# Recognizing a tryptophan among basic loops: a minibinder for a DUF6593 protein

A tryptophan on a loop, followed directly by a lysine and an arginine, marks the site examined here. The target is a DUF6593 domain-containing protein from the fungal family Marasmiaceae, and the sequence may be just one domain of it.

Target: MKLTLSGDHLNSTYADESGRVLYKVHTTSTLPGGSTTVTKLLPDDIPRREDESGSGCRGDRFAHFARVDWKSYHIFAHGEEIATKKLFRREGWKRHRVFVGEDGKEYKWVLGPRHSELQLNDGSRTQVAKFHQRNILGIFGEKKSAVLEIFPAGETMIDAIMLTFVYVETARRREK

Starting minibinder: VTEEQLDDIIMVAIQYRRLKKGKKVEGMSEKDFEKIVSYAKEVFGEDSPGYRFIMEAANVLLEVRLANQ

Predicted starting complex, target first:
């Protein structure tokens, strides 16, 4: 699955390959602080009547999923609060980020100069997700949108990928 | 020369710049240092300014790791 970003990773819609927005990310301010809110598409549980507005007018509904507080470096999700220093372990001279998924397995965000890649942290290096920035070289005319690619291994944990990605991609950019 | 080799060379420069700004860095193991030396030789050639810069930066990062032991 590929999620196409409409803008910057902190102020963007994340749309699937059909163009349906699955997540919205909004950041209230820039440095020194502020917060980033992630909202998630709700299932369409309400039947639509023909005399109501089309799906575009009624629209998809989104609910609060997560918030990252950039002053305290805390994440708020699922009614819980956790410090990012407790959620993530830093690993190696490239300052990778490791977390434990709901399945009890370790996952590693590999933070490179051009992209972030999520892998199983079990020696297999199984790809879970990869963030593709807009073309760094910019040499061939058309500007490509950024893409968050989710591999088969990550399709059962998209919420965790989104939550951790918002934080770690910000860290990758700030730590340059 | 692979993209991984180039990315690792770039990351050495990034971590060295962070250290020069007074930021906290973890430093580099001897194994990683030897890997970077090999990459720098392949990318730049042994007697180049680029090789000398990366060798200096990597050696400083190795020293940081040793000091934190």
């Amino acid at each position: 699955m590929k999620l196409t970003l409409s803008g910057d990773h902190l102020n963007s819609t994340y749309a699937d390959e059909s163009g349906r927005v699955l997540y919205k990310v909004h950041t209230t301010s820039t440095l020194p602080g502020g917060s980033t809110t992630v909202t998630k598409l709700l299932p369409d549980d309400i039947p639509r009547r023909e005399d109501e507005s089309g799906s575009g007018c009624r629209g998809d509904r989104f609910a609060h999923f997560a918030r990252v507080d950039w002053k305290s470096y805390h994440i708020f999700a699922h009614g819980e609060e956790i410090a990012t220093k407790k959620l993530f372990r830093r690993e190696g001279w490239k300052r990778h980020r490791v977390f434990v998924g709901e399945d009890g397995k370790e996952y590693k965000w590999v933070l490179g100069p051009r992209h972030s890649e999520l892998q199983l942290n079990d020696g297999s290096r199984t790809q879970v997700a990869k963030f593709h920035q807009r073309n760094i070289l910019g040499i061939f005319g058309e500007k490509k949108s950024a893409v968050l690619e989710i591999f088969p291994a990550g399709e059962t944990m998209i919420d965790a990928i989104m939550l951790t990605f918002v934080y770690v991609e910000t860290a990758r950019r700030r730590e340059k | 020369v692979t993209e991984e080799q180039l990315d690792d060379i770039i990351m050495v420069a990034i971590q060295y710049r962070r250290l020069k700004k007074g930021k906290k860095v973890e430093g580099m193991s001897e194994k990683d240092f030897e890997k970077i030396v090999s990459y720098a030789k392949e990318v730049f050639g042994e007697d180049s300014p680029g090789y000398r810069f990366i060798m200096e930066a990597a050696n400083v990062l190795l020293e940081v790791r040793l000091a934190n032991q």

None of these binders has been made or assayed; structures and binding outcomes alike are computed.

The binder's first helix lies against the target's Trp93, Lys94, Pro113 and Arg114, with a loop and the second helix also reaching Trp93. Throughout, residues numbered up to 69 are the binder's, and those from 90 upward are the target's. Each candidate is built on the reference, the best design so far, and compared with it.

## 1. Glu3, Ile14 and Arg18

The first helix takes Glu3→Tyr, Ile14→Val and Arg18→Lys. Glu3 grazes the target's Arg114, and Ile14 rests on Lys176. Arg18 lies against Arg95, despite their like charges, and hydrogen-bonds to the backbone of Glu175.

Relative to the reference, these swaps make a far poorer predicted binder, with no reliable placement on the target. Valine and lysine are conservative replacements, but their shorter reach may matter here.

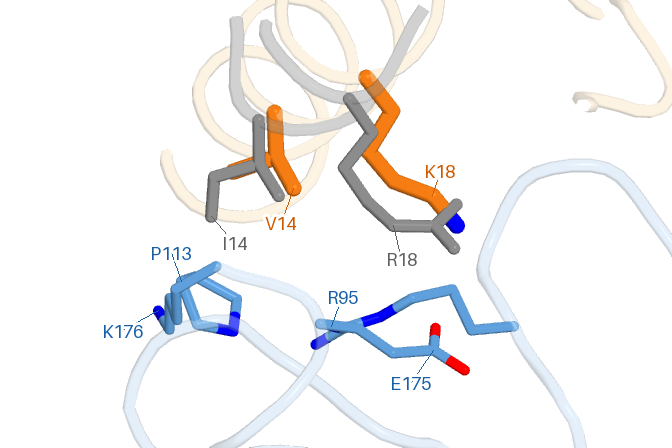
Arg18→Lys and Ile14→Val beside the target's Arg95, Glu175 and Lys176, with old side chains gray, new ones orange and target residues blue. The close-ups each come from a single predicted structure, whose polar contacts are dashed; only those that persist from model to model count as bonds in the text.

## 2. Asp7, Met11 and Arg17

Asp7→Leu, Met11→Leu and Arg17→Tyr also fall in the first helix. Asp7 forms a salt bridge with Arg114, Met11 nestles among Trp93, Lys94, Gly112 and Pro113, and Arg17 brushes Lys176.

With these swaps, the binder is predicted to bind far less tightly, and its position is uncertain. Leucine cannot pair with Arg114, and its branch may fit poorly where flexible methionine lay.

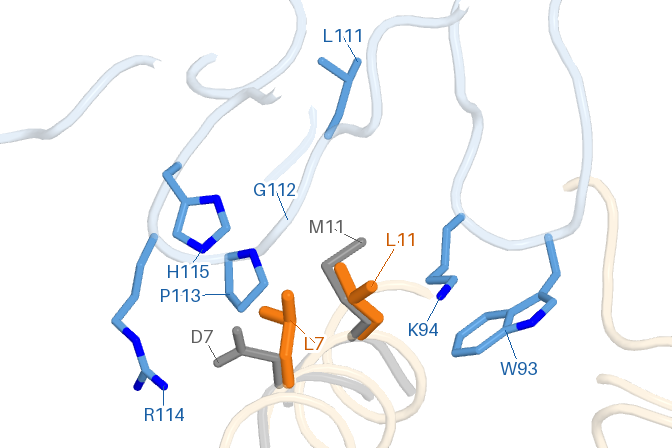
Met11→Leu and Asp7→Leu, overlaid on the reference pose, near the target's Trp93, Pro113 and Arg114.

## 3. Arg17 and Arg18

Arg17→Lys and Arg18→Glu replace neighboring arginines, one skimming Lys176, the other bonded to the Glu175 backbone.

The variant shows much poorer computed binding and no trustworthy pose. Glutamate might seem suited to nearby Arg95, but it cannot donate arginine's hydrogen bond and may repel Glu175.

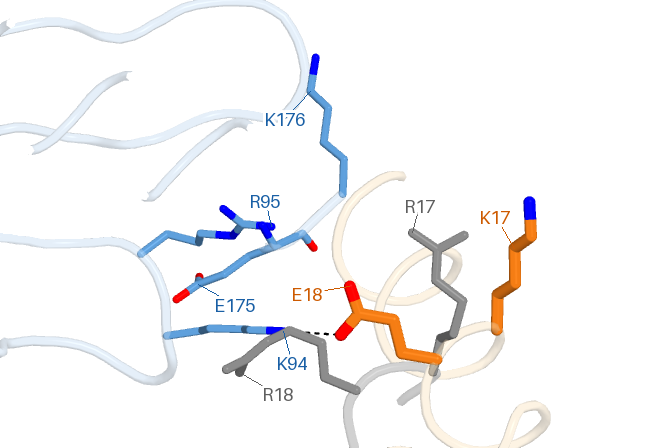
Arg18→Glu and Arg17→Lys near the target's Arg95, Glu175 and Lys176.

## 4. Ile10 and Gln15

Ile10→Glu and Gln15→Met alter first-helix residues that rest on Pro113 and Trp93, respectively.

The pair makes a far better predicted binder, which becomes the reference. Glu10 keeps the proline contact and adds a salt bridge to Arg114, while Met15 covers both Trp93 and Arg95. Charge pairing and nonpolar packing may each contribute.

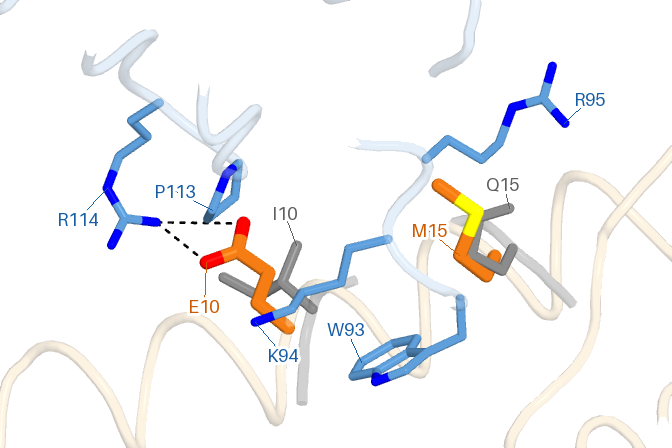
Gln15→Met and Ile10→Glu with the target's Trp93, Arg95, Pro113 and Arg114.

## 5. Glu10 and Lys23

Glu10→Gln neutralizes a partner of Arg114, and Lys23→Phe replaces a loop residue that just reaches Arg174.

The modelled binder now holds the target far less tightly. Gln10 stays on Pro113 without the salt bridge, and Phe23 finds no lasting contact. The binder's Glu26 also loses Arg95. Glu3 picks up Arg114, apparently too little to compensate.

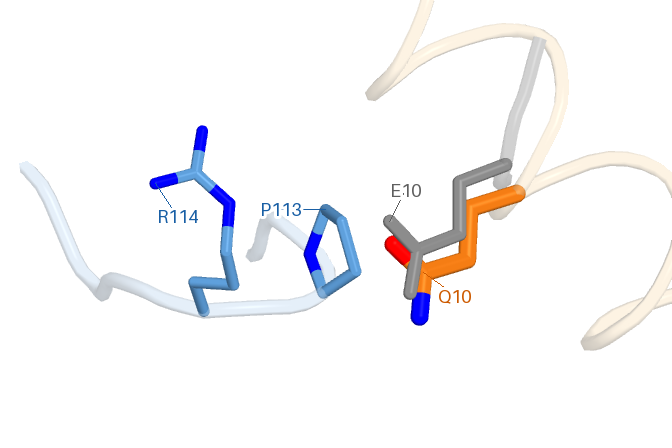
Glu10→Gln beside the target's Pro113 and Arg114.

## 6. Glu10, Arg18 and Ile36

This candidate combines Glu10→Ile, Arg18→Ala and Ile36→Val. Glu10 pairs with Arg114, Arg18 leans on Glu175, and Ile36 meets Trp93 from the second helix.

The variant shows far poorer predicted binding, without a dependable pose. Removing a charge pair while shortening two contacting side chains could explain this.

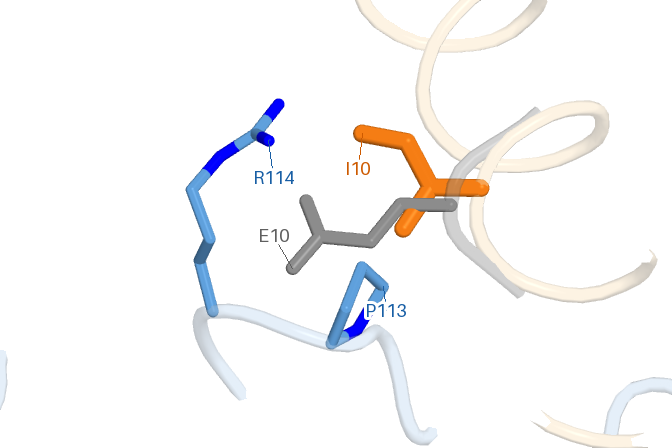
Glu10→Ile next to the target's Pro113 and Arg114.

## 7. Glu3 and Glu10

Glu3→Asp shortens a residue in passing contact with His115, and Glu10→Met replaces the acid facing Pro113 and Arg114.

Together they make a poorer predicted binder. Asp3 only grazes Arg114, and Met10 keeps the packing but not the salt bridge. Glutamine, isoleucine and methionine all lack that charge, which suggests it matters, although each comes with other swaps.

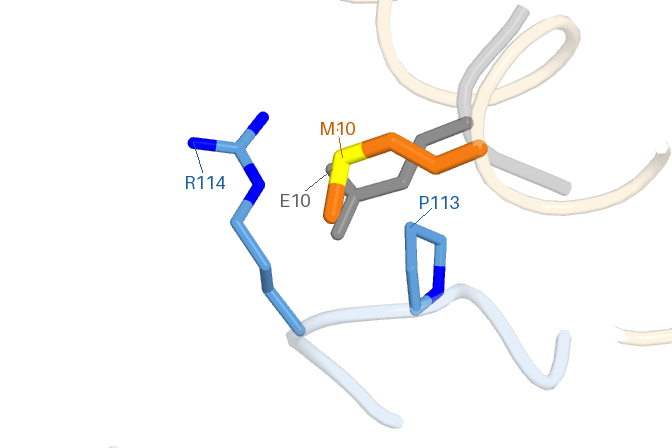
Glu10→Met against the target's Pro113 and Arg114.

## 8. Val12 and Arg65

Val12→Ala trims a first-helix residue touching Trp93. Arg65→Tyr lies in the third helix, with no steady hold on the target.

With both, the binder is expected to bind more tightly, and it becomes the reference. Ala12 still touches Trp93, and Tyr65 makes no lasting contact. A smaller side chain may let the ring settle closer, but the contacts do not explain the gain.

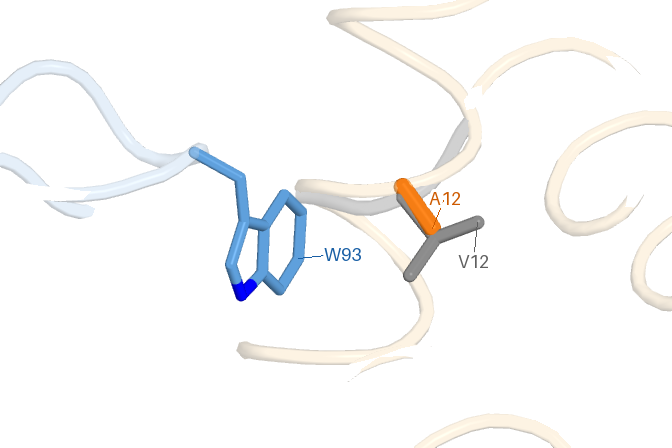
Val12→Ala beside the target's Trp93.

## 9. Asp7, Ala12 and Arg18

The swaps are Asp7→Glu, Ala12→Val and Arg18→Leu, at residues engaging Arg114, Trp93 and the Glu175 backbone, respectively.

This variant shows poorer computed binding. Glu7 trades the Arg114 salt bridge for a hydrogen bond to His115, and Val12 stays on Trp93. Leu18 touches Glu175 without hydrogen-bonding, and Glu26 no longer packs against Arg95. The lost polar contacts may outweigh the new one.

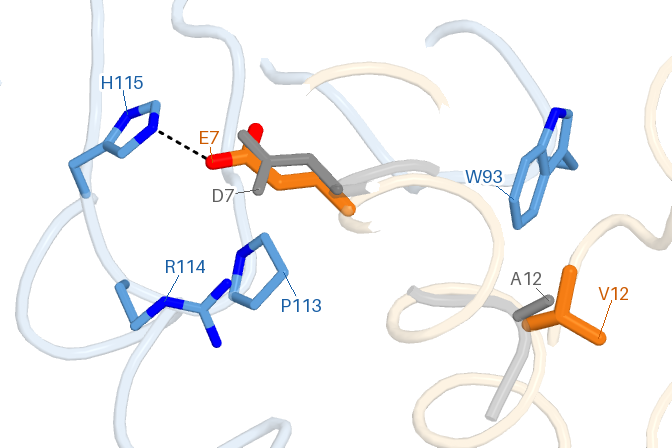
Asp7→Glu and Ala12→Val with the target's Trp93, Arg114 and His115.

## 10. Met15 and Arg18

Met15→Lys and Arg18→Glu replace a residue spanning Trp93, Lys94 and Arg95 and another bonded to Glu175.

They make a far poorer predicted binder. Lys15 retains Trp93 and Lys94 but brings positive charge close to Arg95, while Glu18 scarcely reaches Glu175 and Lys176. Repulsion and the missing hydrogen bond are both plausible causes.

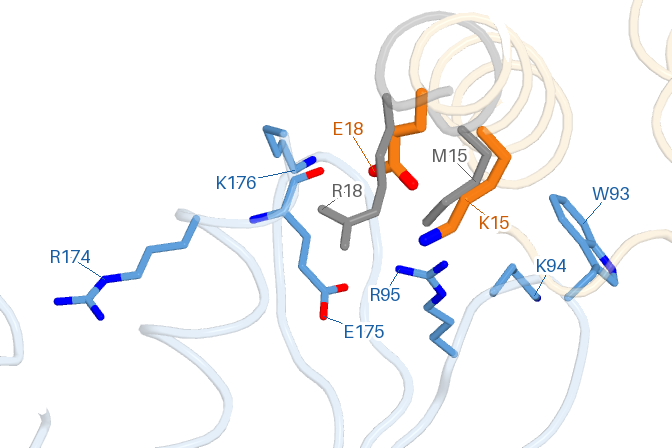
Met15→Lys and Arg18→Glu near the target's Trp93, Lys94, Arg95 and Glu175.

## 11. Ile14 and Lys24

Ile14→Ala shrinks a side chain lying across Pro113 and Lys176. Lys24→Arg changes a loop residue whose backbone hydrogen-bonds to Arg95.

The binder is predicted to bind far less tightly and has no well-defined position. Alanine, like valine earlier, may be too small to span both target residues.

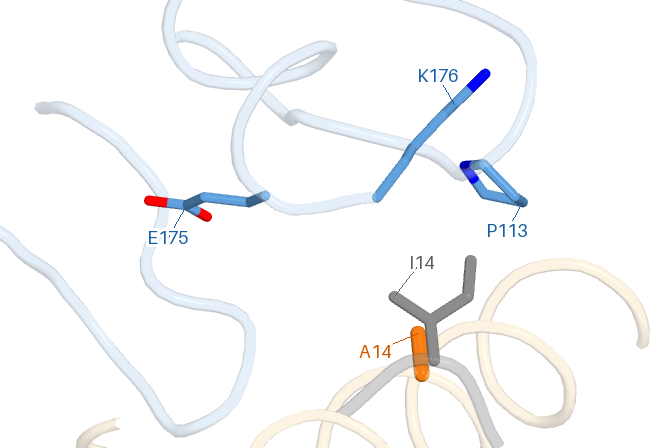
Ile14→Ala with the target's Pro113, Glu175 and Lys176.

## 12. Met11 and Met28

Met11→Glu and Met28→Ile replace methionines that meet Trp93 from the first helix and the loop. Met11 also reaches Lys94, Gly112 and Pro113.

The variant shows much poorer modelled binding, and its placement is unreliable. Glutamate would bury charge against largely nonpolar surfaces, and branched isoleucine may follow the ring less well.

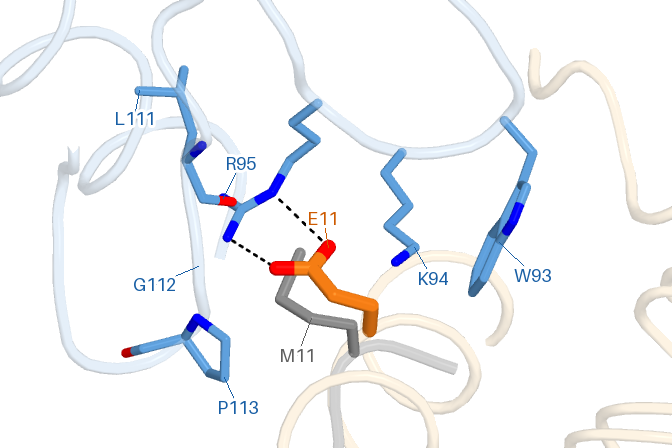
Met11→Glu among the target's Trp93, Lys94, Gly112 and Pro113.

## 13. Glu4, Asp8 and Glu26

Glu4→Asp, Asp8→Glu and Glu26→Gln alter acids paired with Arg125, Lys94 and Arg95, respectively.

These swaps make a far poorer predicted binder. Glu8 keeps its salt bridge, but Asp4 loses Arg125, and Gln26 merely brushes Gly92 and Trp93. Both length and charge seem to count in pairing with the arginines.

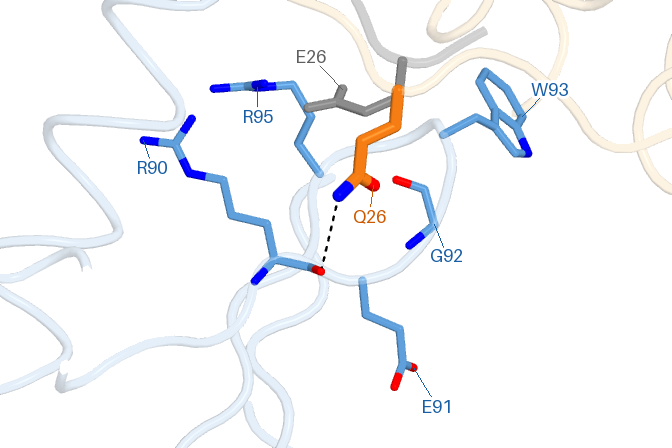
Glu26→Gln near the target's Gly92, Trp93 and Arg95.

## 14. Glu4, Met15 and Glu26

Glu4→Gly, Met15→Gly and Glu26→Tyr replace the partners of Arg125 and Arg95, along with the methionine covering Trp93 through Arg95.

The binder is expected to bind far less tightly, with no credible pose. Neither salt bridge can persist, and the glycines remove side-chain contacts and may loosen the helix.

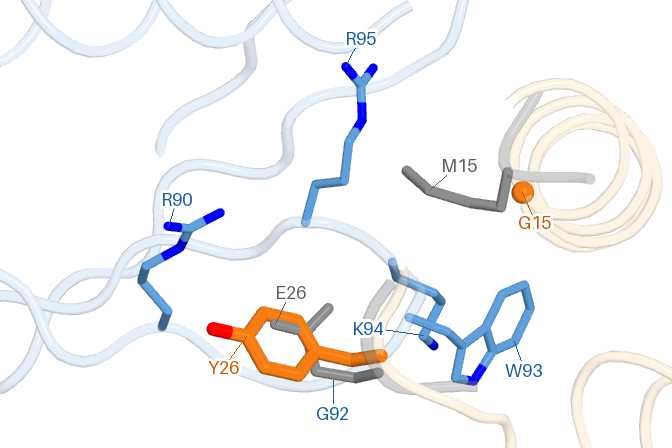
Glu26→Tyr and Met15→Gly around the target's Arg90, Trp93 and Arg95.

## 15. Lys24, Lys35 and Val43

Lys24→Glu reverses the charge of the loop residue whose backbone bonds to Arg95. Lys35→Gln and Val43→Ala change second-helix positions without steady target contacts.

The variant shows better predicted binding and becomes the reference. Glu24 keeps the backbone bond and gains a salt bridge to Arg90. Glu26 also pairs with Arg90, and Arg18 packs against Arg95. A more acidic loop probably suits these arginines, though Gln35 and Ala43 could help indirectly.

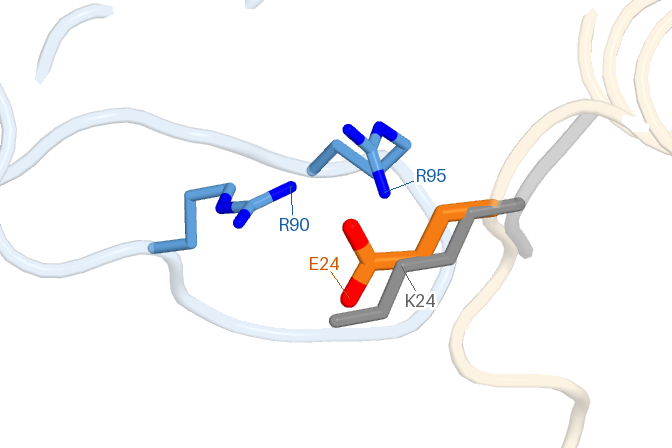
Lys24→Glu beside the target's Arg90 and Arg95.

## 16. Glu4, Glu24 and Met28

This candidate carries Glu4→Asp, Glu24→Pro and Met28→Arg. The glutamates pair with Arg125 and Arg90, and Met28 rests on Trp93.

The swaps make a far poorer predicted binder of uncertain position. Proline removes a charge and constrains the loop, aspartate may again fall short, and arginine adds positive charge near a basic surface.

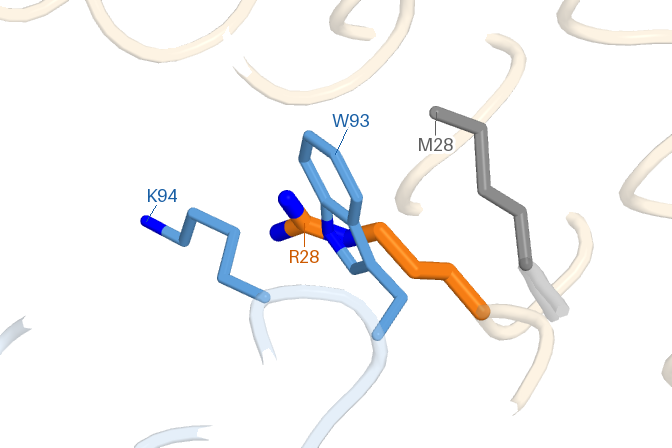
Met28→Arg, overlaid on the reference pose, near the target's Trp93 and Lys94.

## 17. Asp8 and Asp32

Asp8→Glu lengthens the partner of Lys94, and Asp32→Ile replaces a second-helix residue against Trp93.

With these swaps, the binder is predicted to bind far less tightly, and no convincing pose emerges. Glu8 retains its salt bridge in candidate 13, so suspicion falls on the bulkier Ile32, though neither swap is tested alone.

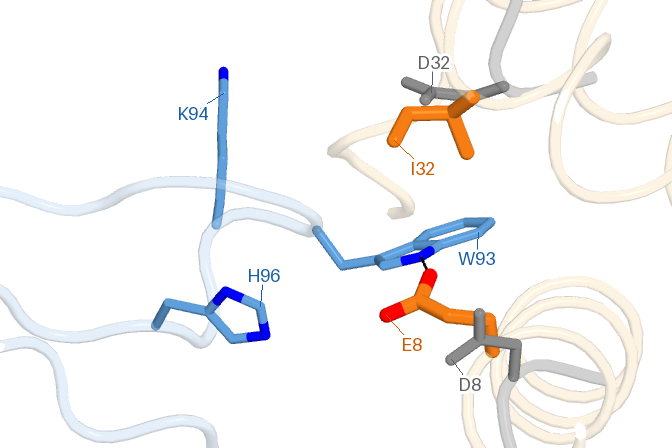
Asp8→Glu and Asp32→Ile with the target's Trp93, Lys94 and His96.

## What the target asks of a binder

The best design is candidate 15, with a confidently modelled interface and far better predicted binding than the start. It carries Ile10→Glu, Val12→Ala, Gln15→Met, Lys24→Glu, Lys35→Gln, Val43→Ala and Arg65→Tyr.

Final minibinder: VTEEQLDDIEMAAIMYRRLKKGKEVEGMSEKDFEQIVSYAKEAFGEDSPGYRFIMEAANVLLEVYLANQ

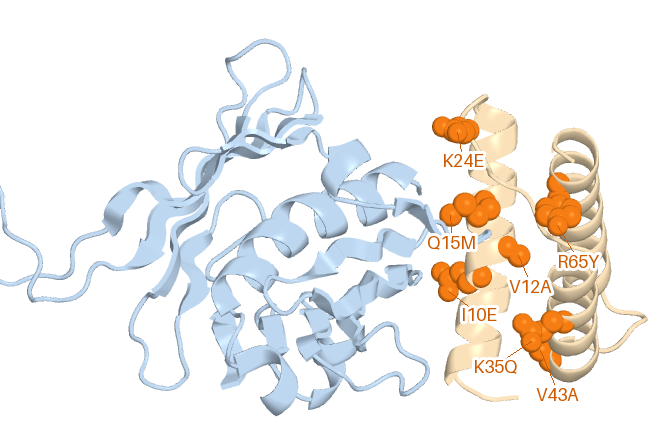
The final complex, with the target pale blue, the binder pale orange and side chains that differ from the start as orange spheres.

Because swaps always come in groups, single-position preferences are inferences. The predictions favor enclosing the target's Trp93 with flexible methionines at binder positions 11, 15 and 28, a small Ala12, and Asp32 and Ile36 from the second helix. Position 14 seems to need isoleucine's bulk against Pro113 and Lys176.

Around this core, they favor acids of suitable length: Glu4 for Arg125, Asp7 and Glu10 for Arg114, Asp8 for Lys94, Glu24 for Arg90, and Glu26 for Arg90 and Arg95. Arg18 appears worth keeping despite the like charge of Arg95, since every candidate replacing it fares worse.

The predictions argue against neutralizing these acids, shrinking Ile14, putting charged or branched side chains in place of the methionines, and introducing glycine or proline at contact positions.